# Side-chain replacements in a minibinder against a muconolactone isomerase domain-containing protein

The target was a muconolactone isomerase domain-containing protein from a Myxococcales bacterium.

Target sequence: MRFLVISRQKPGLNDTQKQGLYQAVTAFHTNPGAVKVEADYALADRSGSYSVVDVPDRATLDAKMAAFAPFVTTEVLEVMPAAQG

Starting minibinder sequence: SILSEEEERELVERGAREVAEEMRRKFAESGIDPEGNLSEEERFNILVAGYGDIAMFFERNLGMPWLGFAFSKYLFRLAKRVYPRAIELLNA

Structure prediction before any mutation:
Amino acid sequence: MRFLVISRQKPGLNDTQKQGLYQAVTAFHTNPGAVKVEADYALADRSGSYSVVDVPDRATLDAKMAAFAPFVTTEVLEVMPAAQG
Amino acid sequence: SILSEEEERELVERGAREVAEEMRRKFAESGIDPEGNLSEEERFNILVAGYGDIAMFFERNLGMPWLGFAFSKYLFRLAKRVYPRAIELLNA
């Protein structure tokens, strides 16, 4: 299943909280499990990111995203390739 | 890539020096010996904290925050060069 994951940093994070976010990102990249990141984009205003991920199911994605909840707001949309249309 | 090979080498070396200095300060304050007999959990926590410092360095120097769920493959590739070099400098 493919999802578009839209993440934005919560406003007013201090340096300790930002380090916590960056540590969660590192832990994910060290052990992504069954989550395959197919594309990632930073927003041009640097407020967040847009990522396309391929996962077995939504529960697998939610489990990996739980570590980010203190630092980001997230929207998840199921997607499919438009070119297969 | 965003940077030339020479610019990447210079950024990696500068990043490693700044991160090693920050790690040295944190270890001195906590009394942790990075060359001591550390548990797997302690080594993982040190690694994760070090990458946090690298991400703060990249945010300050490239204006490209290490964002959200999806980290840029380019920035993570650079970070994987910075961290071992920072450890070398820390232990020198």

All structures and binding outcomes described here were computed predictions, and none was measured experimentally.

## Round 1: P65G and W66F

Both replacements fell in a binder loop, where P65 had rested against target R46 and W66 against target Y22. The pair was predicted to be beneficial, and the variant became the current lead. G65 only grazed target Y22, while F66 packed against both Y22 and V25. The smaller ring may have fitted this nonpolar patch better, or glycine may have let the loop relax.

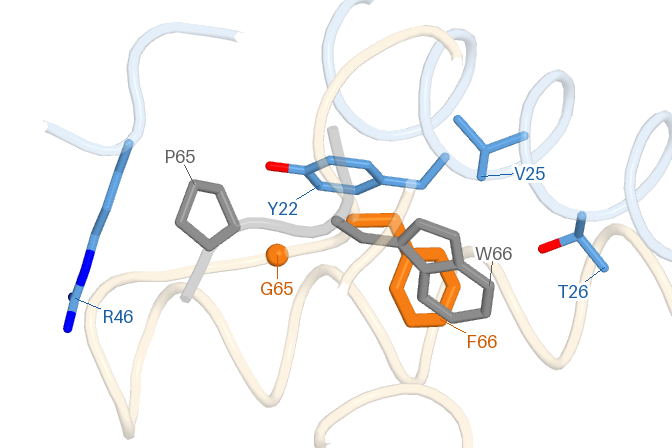
W66F and P65G, with old side chains in gray, new ones in orange, and target Y22, V25, T26 and R46 in blue. Throughout, dashed lines are the polar contacts of just the one model drawn; the text goes by what most predictions agree on, which may be fewer bonds.

## Round 2: G52S and I54V

In binder helix 2, G52 had made only light contact with target Q19, Y22 and Q23, and I54 had no consistent partner on the target. The replacements were predicted to be beneficial and were carried forward. S52 packed against target Y22 and Q23, whereas V54 stayed out of the interface. Serine plausibly filled a small gap left by glycine, although its contribution was not isolated.

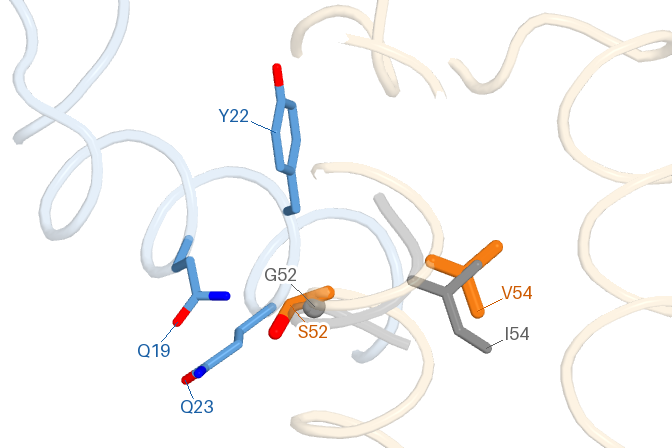
G52S and I54V, shown with target Q19, Y22 and Q23.

## Round 3: D53A and K80Q

Binder D53, in helix 2, had hydrogen-bonded to target Q19, while K80, in helix 3, had no stable target contact. A strongly deleterious effect was predicted, and the current lead was kept. The variant could not be placed reliably on the target. Alanine cannot form the aspartate's side-chain hydrogen bond, which may have mattered, but both replacements also removed a charge.

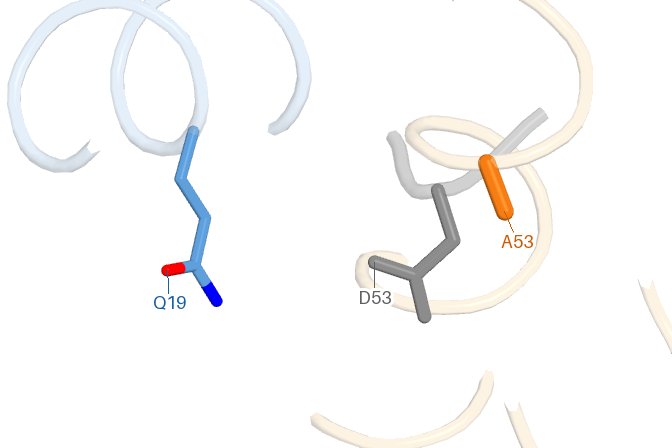
D53A, shown with target Q19.

## Round 4: E59M, F66M and F69Y

Binder E59, in helix 2, had formed a salt bridge with target K18 and a hydrogen bond with Y22. Binder F66 had contacted target Y22 and V25, and binder F69, in helix 3, had sat among target V5, F28, V53, M65 and F68. This set was predicted to be strongly deleterious and was dropped. No dependable binding geometry emerged. Likely costs included the lost salt bridge and a hydroxyl introduced into nonpolar surroundings.

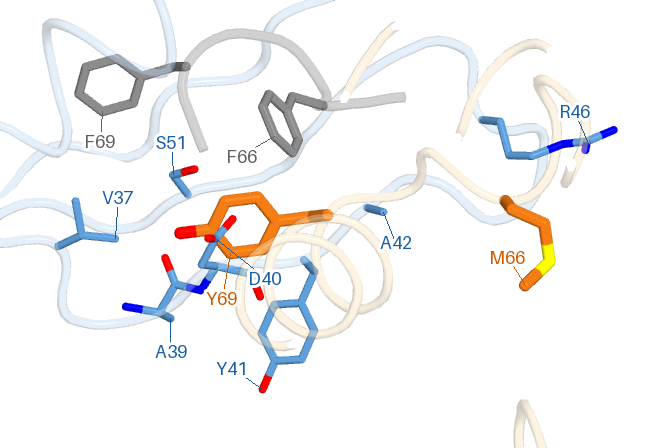
F69Y and F66M overlaid on the earlier pose, with target V37, D40, Y41, A42, R46 and S51.

## Round 5: F44N and L62F

Within helix 2, binder F44 had leaned on target A27 and T30, and binder L62 had brushed target R46. The prediction was strongly deleterious, leaving the current lead unchanged. The variant's placement was uncertain. Small, polar asparagine was probably a poor substitute for a ring lying against the target helix, though added bulk at position 62 could also have interfered.

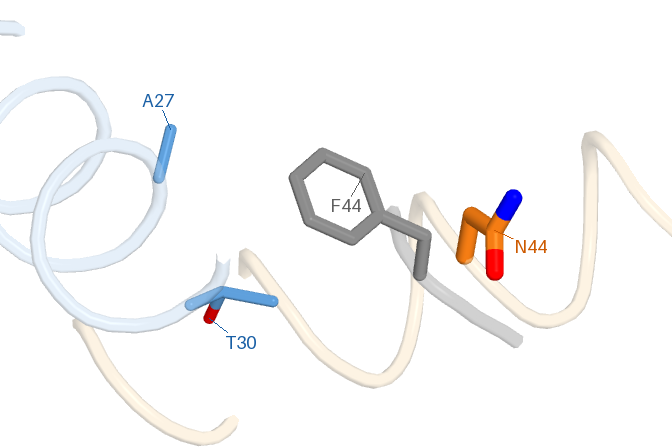
F44N, shown with target A27 and T30.

## Round 6: G65A and F69L

Binder G65 had skimmed target Y22, and binder F69 had occupied the pocket lined by target V5, F28, V53, M65 and F68. The pair was predicted to be strongly deleterious and was discarded. A65 still grazed Y22, and L69 stayed in the pocket but no longer reached V53. Binder M64 and L67 lost their packing against target R46 and A42, respectively. Leucine may have underfilled the pocket, or alanine may have distorted the loop.

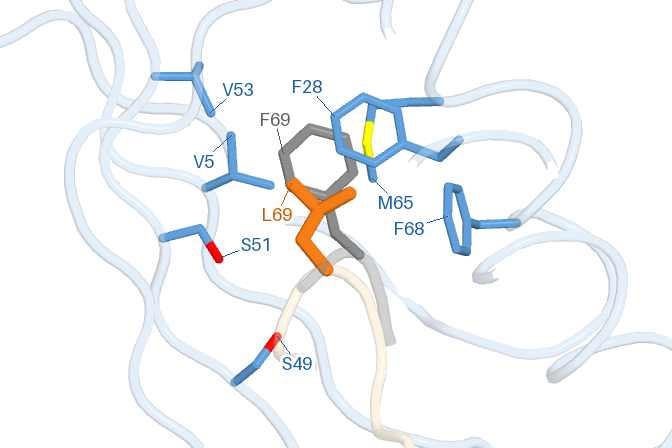
F69L among target V5, F28, V53, M65 and F68.

## Round 7: D53S and F69E

These replacements altered binder D53, the hydrogen-bond partner of target Q19, and binder F69, in the pocket around target F28, M65 and F68. They were predicted to be strongly deleterious and were not retained. No reliable complex was obtained. Burying a carboxylate among hydrophobic side chains is costly and offered a likely explanation, although the loss of D53 may have contributed.

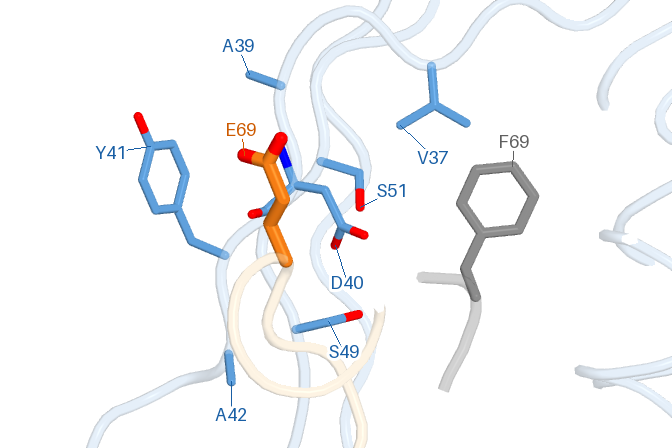
F69E overlaid on the earlier pose, with target V37, D40, Y41, S49 and S51.

## Round 8: Y51Q and L67Q

Binder Y51, in helix 2, had contacted target T26, and binder loop residue L67 had lain against target A42, R46 and G48. With a strongly deleterious effect predicted, the current lead stood. The binder's position on the target was left unresolved. Flexible, polar glutamines probably could not reproduce the packing of the aromatic ring, the leucine or both.

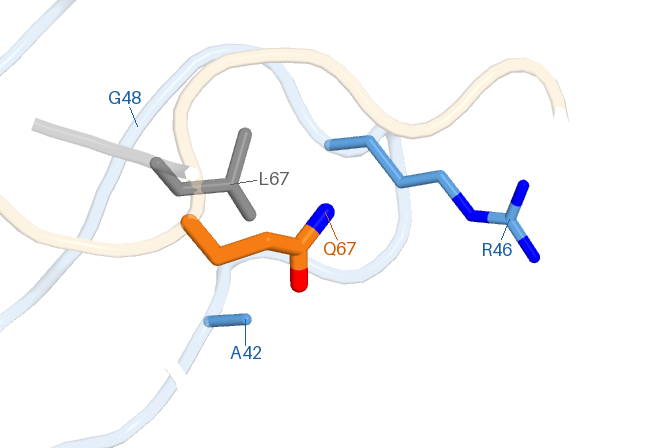
L67Q, shown with target A42, R46 and G48.

## Round 9: F66W and L67Q

In the binder loop, F66 had touched target Y22 and V25, and L67 had touched target A42, R46 and G48. The combination was predicted to be strongly deleterious and was set aside. W66 kept the phenylalanine's partners, but Q67 retained only A42. This suggested that leucine's nonpolar bulk helped seat the loop, without excluding a penalty from tryptophan.

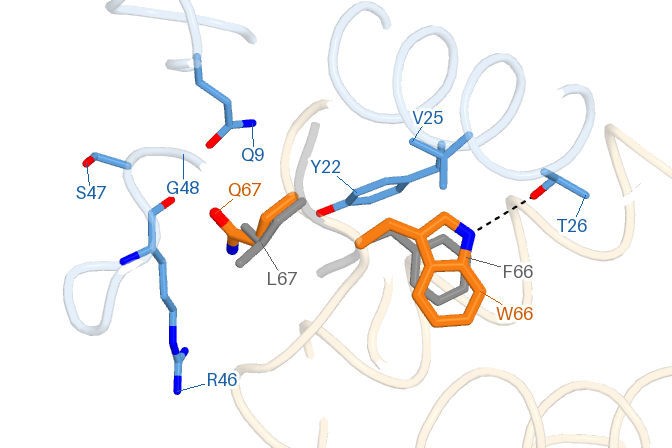
L67Q and F66W, shown with target Q9, Y22, V25, R46 and G48.

## Round 10: M56E, E59Y and A70P

Binder M56, in helix 2, had spanned target D15, K18, Q19 and Y22, and binder E59 had made polar bonds to K18 and Y22. Binder A70, in helix 3, had lightly touched target H29, D40, S49 and S51. Together the replacements were predicted to be strongly deleterious, and none was kept. No trustworthy pose resulted. Possible causes were repulsion between E56 and target D15, loss of the salt bridge, and backbone strain from proline.

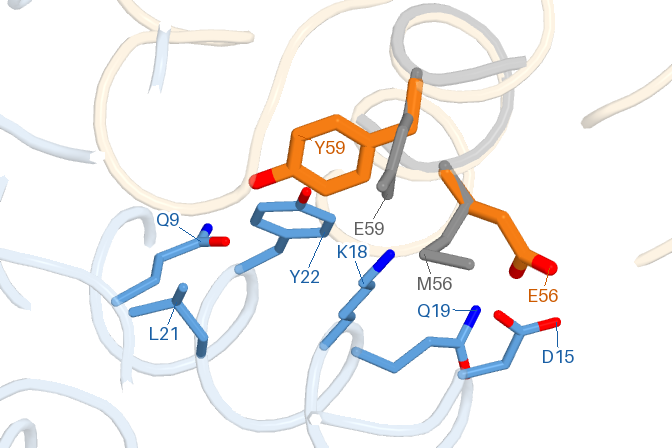
M56E and E59Y overlaid on the earlier pose, with target D15, K18, Q19 and Y22.

## Round 11: G50A, F57Y and A86V

Binder G50 and F57, in helix 2, and A86, in helix 3, had no persistent contact with the target. Their replacement was predicted to be strongly beneficial, and this variant became the current lead.

The new side chains also stayed off the target, but the binder shifted. Binder F44, L47 and V48 gained packing against target T26, while binder F44 left target T30, binder Y51 left T26, and binder D53 lost its hydrogen bond to target Q19. Direct contacts at the replaced positions did not explain the gain. Alanine's preference for helices, or altered packing within the binder, may have repositioned the binding face.

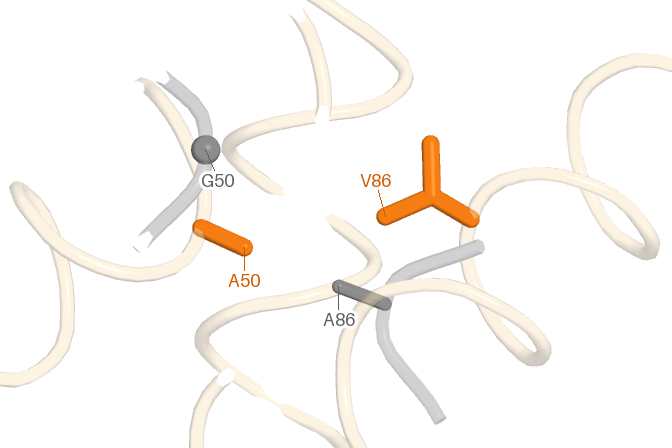
G50A and A86V, with no target residue near enough to be drawn.

## Round 12: F66W, L67W and K73Q

In the shifted pose, binder F66 had contacted target Q9, V25, F68 and V72, with a backbone hydrogen bond to Q9. Binder L67 had rested on target A42 and R46, and K73, in binder helix 3, had packed against target H29 and formed a backbone hydrogen bond with it. The set was predicted to be deleterious and was not adopted.

W66 kept target Q9 and V72 and gained S7, but lost V25 and F68. W67 added a hydrogen bond to the R46 backbone, while Q73 lost the bond to H29 and binder M64 lost its packing on R46. The larger rings may have crowded the loop.

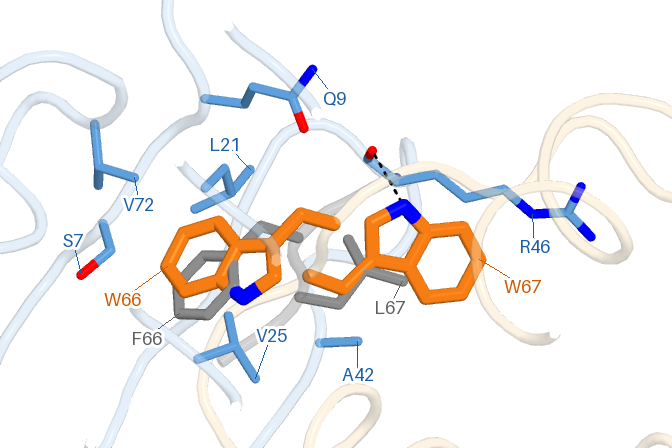
F66W and L67W, shown with target S7, Q9, V25, A42, R46 and V72.

## Round 13: L47R and L67F

Binder L47, in helix 2, had packed against target T26, and binder L67 against target A42 and R46. The predicted effect was strongly deleterious, so the current lead remained. R47 scarcely reached T26, whereas F67 kept the leucine's partners. Hydrogen bonds from binder E59 to target Y22 and from the binder G68 backbone to target S49 disappeared. Either the added charge or the bulkier ring may have disturbed the wider interface.

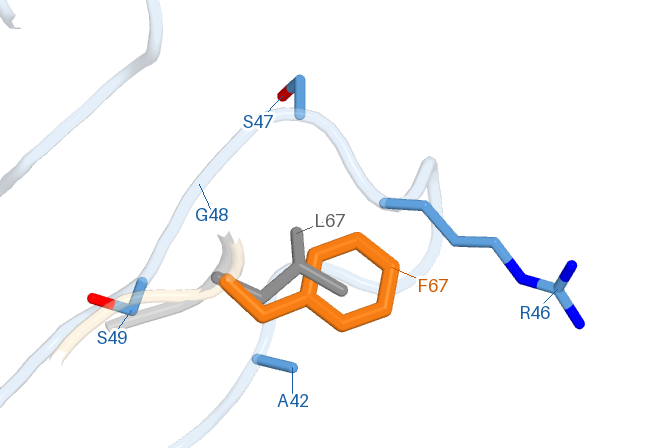
L67F, shown with target A42, R46, S47, G48 and S49.

## Round 14: F44A, F69K and F71Y

Binder F44 had covered target T26 and A27. Binder F69 had packed among target F28, V37, S51, M65 and F68, with a backbone hydrogen bond to target D40, which nearby binder F71 only grazed. These replacements were predicted to be strongly deleterious and were dropped.

The binder moved, leaving A44 and Y71 without stable contacts and K69 just brushing target H29. Binder E59, A70 and K73 lost hydrogen bonds to target Y22, D40 and H29, respectively. Removing the hydrophobic anchors at positions 44 and 69 probably unseated both helices.

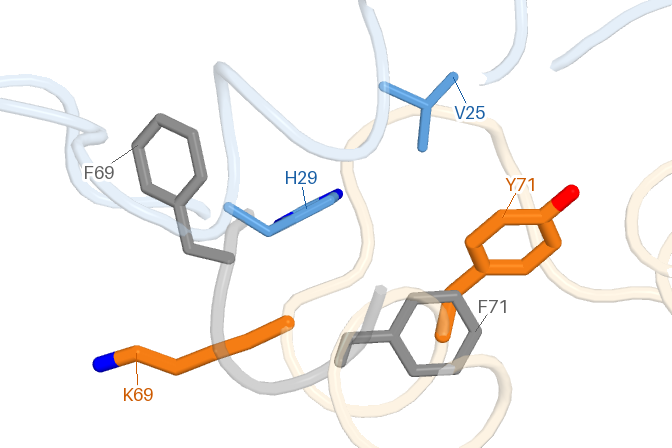
F69K and F71Y near target V25 and H29, with the old binder overlaid on the new pose.

## Round 15: F69L and S72A

Binder F69 had filled the pocket around target F28, and binder S72, also in helix 3, had hydrogen-bonded to target H29. A strongly deleterious outcome was predicted, and neither replacement was kept. L69 retained target F28 and V37 and made backbone hydrogen bonds to H29 and D40, but lost S51, M65 and F68. A72 only skimmed target V25 and H29. Shallower pocket filling and the missing hydroxyl apparently outweighed a new contact between binder F66 and target L21.

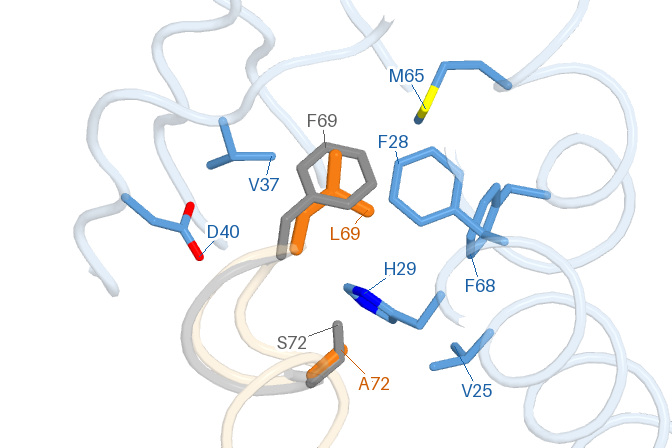
F69L and S72A, shown with target V25, F28, H29, V37, D40, M65 and F68.

## Round 16: L62Y, G65E and F69Y

Binder L62 had made a backbone hydrogen bond to target R46, G65 had grazed target Q9, and F69 had reached target M65 and F68 in the pocket. The variant was predicted to be deleterious and did not displace the current lead.

Y62 preserved the backbone bond, E65 hydrogen-bonded to Q9, and binder F66 gained target L21. However, Y69 lay against target F28, H29, V37 and D40, losing S51, M65 and F68. Binder G68 and K73 also lost backbone bonds to target S49 and H29. The tyrosine hydroxyl may have steered the ring toward more polar neighbors.

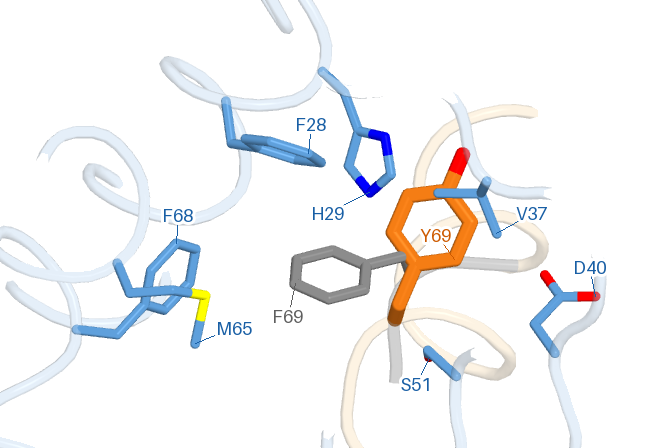
F69Y, shown with target F28, H29, V37, D40, S51, M65 and F68.

## Round 17: L47Q, E59V and R60Q

Along binder helix 2, L47 had contacted target T26 and R60 had brushed target D15. Binder E59 had hydrogen-bonded to target Q9 and Y22 and formed a salt bridge with K18. The replacements were predicted to be strongly deleterious and were discarded. The complex could not be modelled with confidence. Valine cannot sustain the glutamate's polar network, a likely cost that poorer packing at position 47 may have compounded.

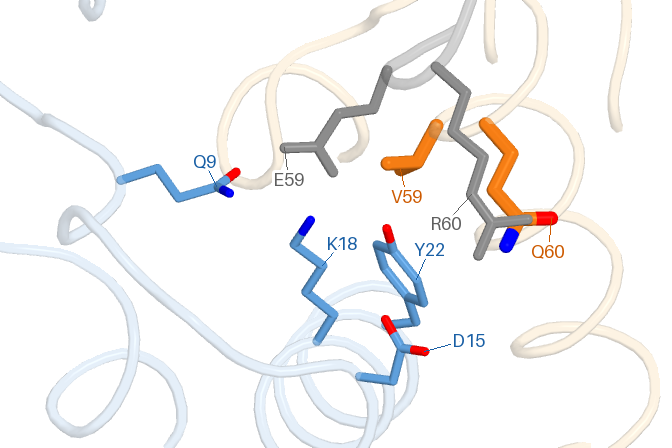
E59V and R60Q overlaid on the earlier pose, with target Q9, D15, K18 and Y22.

## Round 18: F69M and K73S

Binder F69 had occupied the pocket around target F28, and binder K73 had engaged target H29 through packing and a backbone hydrogen bond. This pair was predicted to be deleterious, and the current lead was retained. In an altered pose, M69 lay against target S7, R8, Q9 and V72, and S73 hydrogen-bonded to target D40. Binder F66 exchanged target V25, V72 and its bond to Q9 for A42, R46 and G48. The rigid phenyl ring may have helped hold the binder in register.

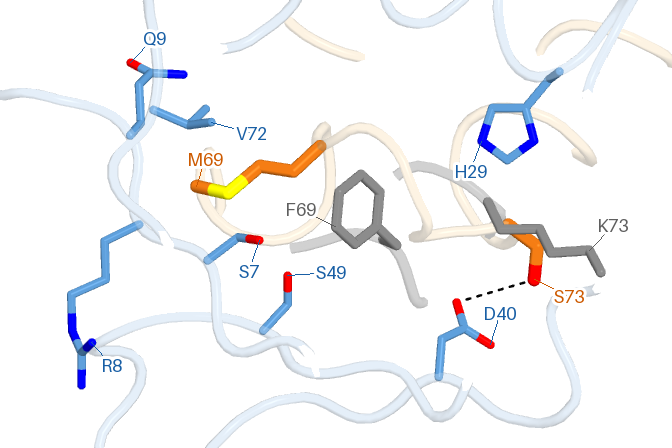
F69M and K73S with target S7, R8, Q9, H29, D40 and V72, the old binder overlaid on the new pose.

## The final design and what the target favored

The best design came from round 11 and carried G50A, G52S, I54V, F57Y, P65G, W66F and A86V. Relative to the start, this combination was predicted to be strongly beneficial, and its interface was modelled with confidence.

Final sequence: SILSEEEERELVERGAREVAEEMRRKFAESGIDPEGNLSEEERFNILVAAYSDVAMYFERNLGMGFLGFAFSKYLFRLAKRVYPRVIELLNA

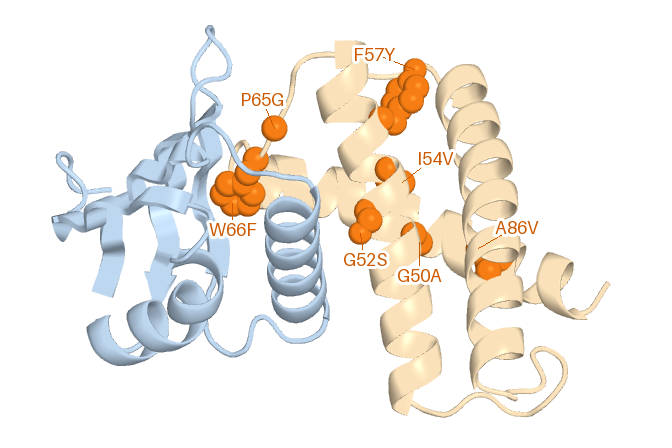
The final complex, with the target in pale blue, the binder in pale orange, and side chains differing from the start as orange spheres.

The predictions favored phenylalanine at binder position 69, in the largely hydrophobic pocket of target F28, V37, S51, M65 and F68. Every variant with leucine, methionine, tyrosine, glutamate or lysine there fared worse. Because replacements always came in groups, this and the other positional preferences remained inferences.

In the binder loop, the favored arrangement was a flexible G65, a phenylalanine at 66 against target Q9, V25, F68 and V72, and a leucine at 67 against target A42 and R46. Along helix 2, hydrophobic binder F44, L47 and V48 gathered around target T26, while binder Y51, S52, A55 and M56 surrounded target Y22.

The favored polar side chains were glutamate at binder position 59, linking target Q9, K18 and Y22, and serine at 72, bonding to target H29. Backbone hydrogen bonds in and around the binder loop engaged target Q9, H29, D40, R46 and S49.

The predictions argued against removing binder E59, putting polar residues at positions 44, 47 or 67, or enlarging 66 and 67. They favored preserving these anchors while making modest changes around them, including at positions that did not touch the target.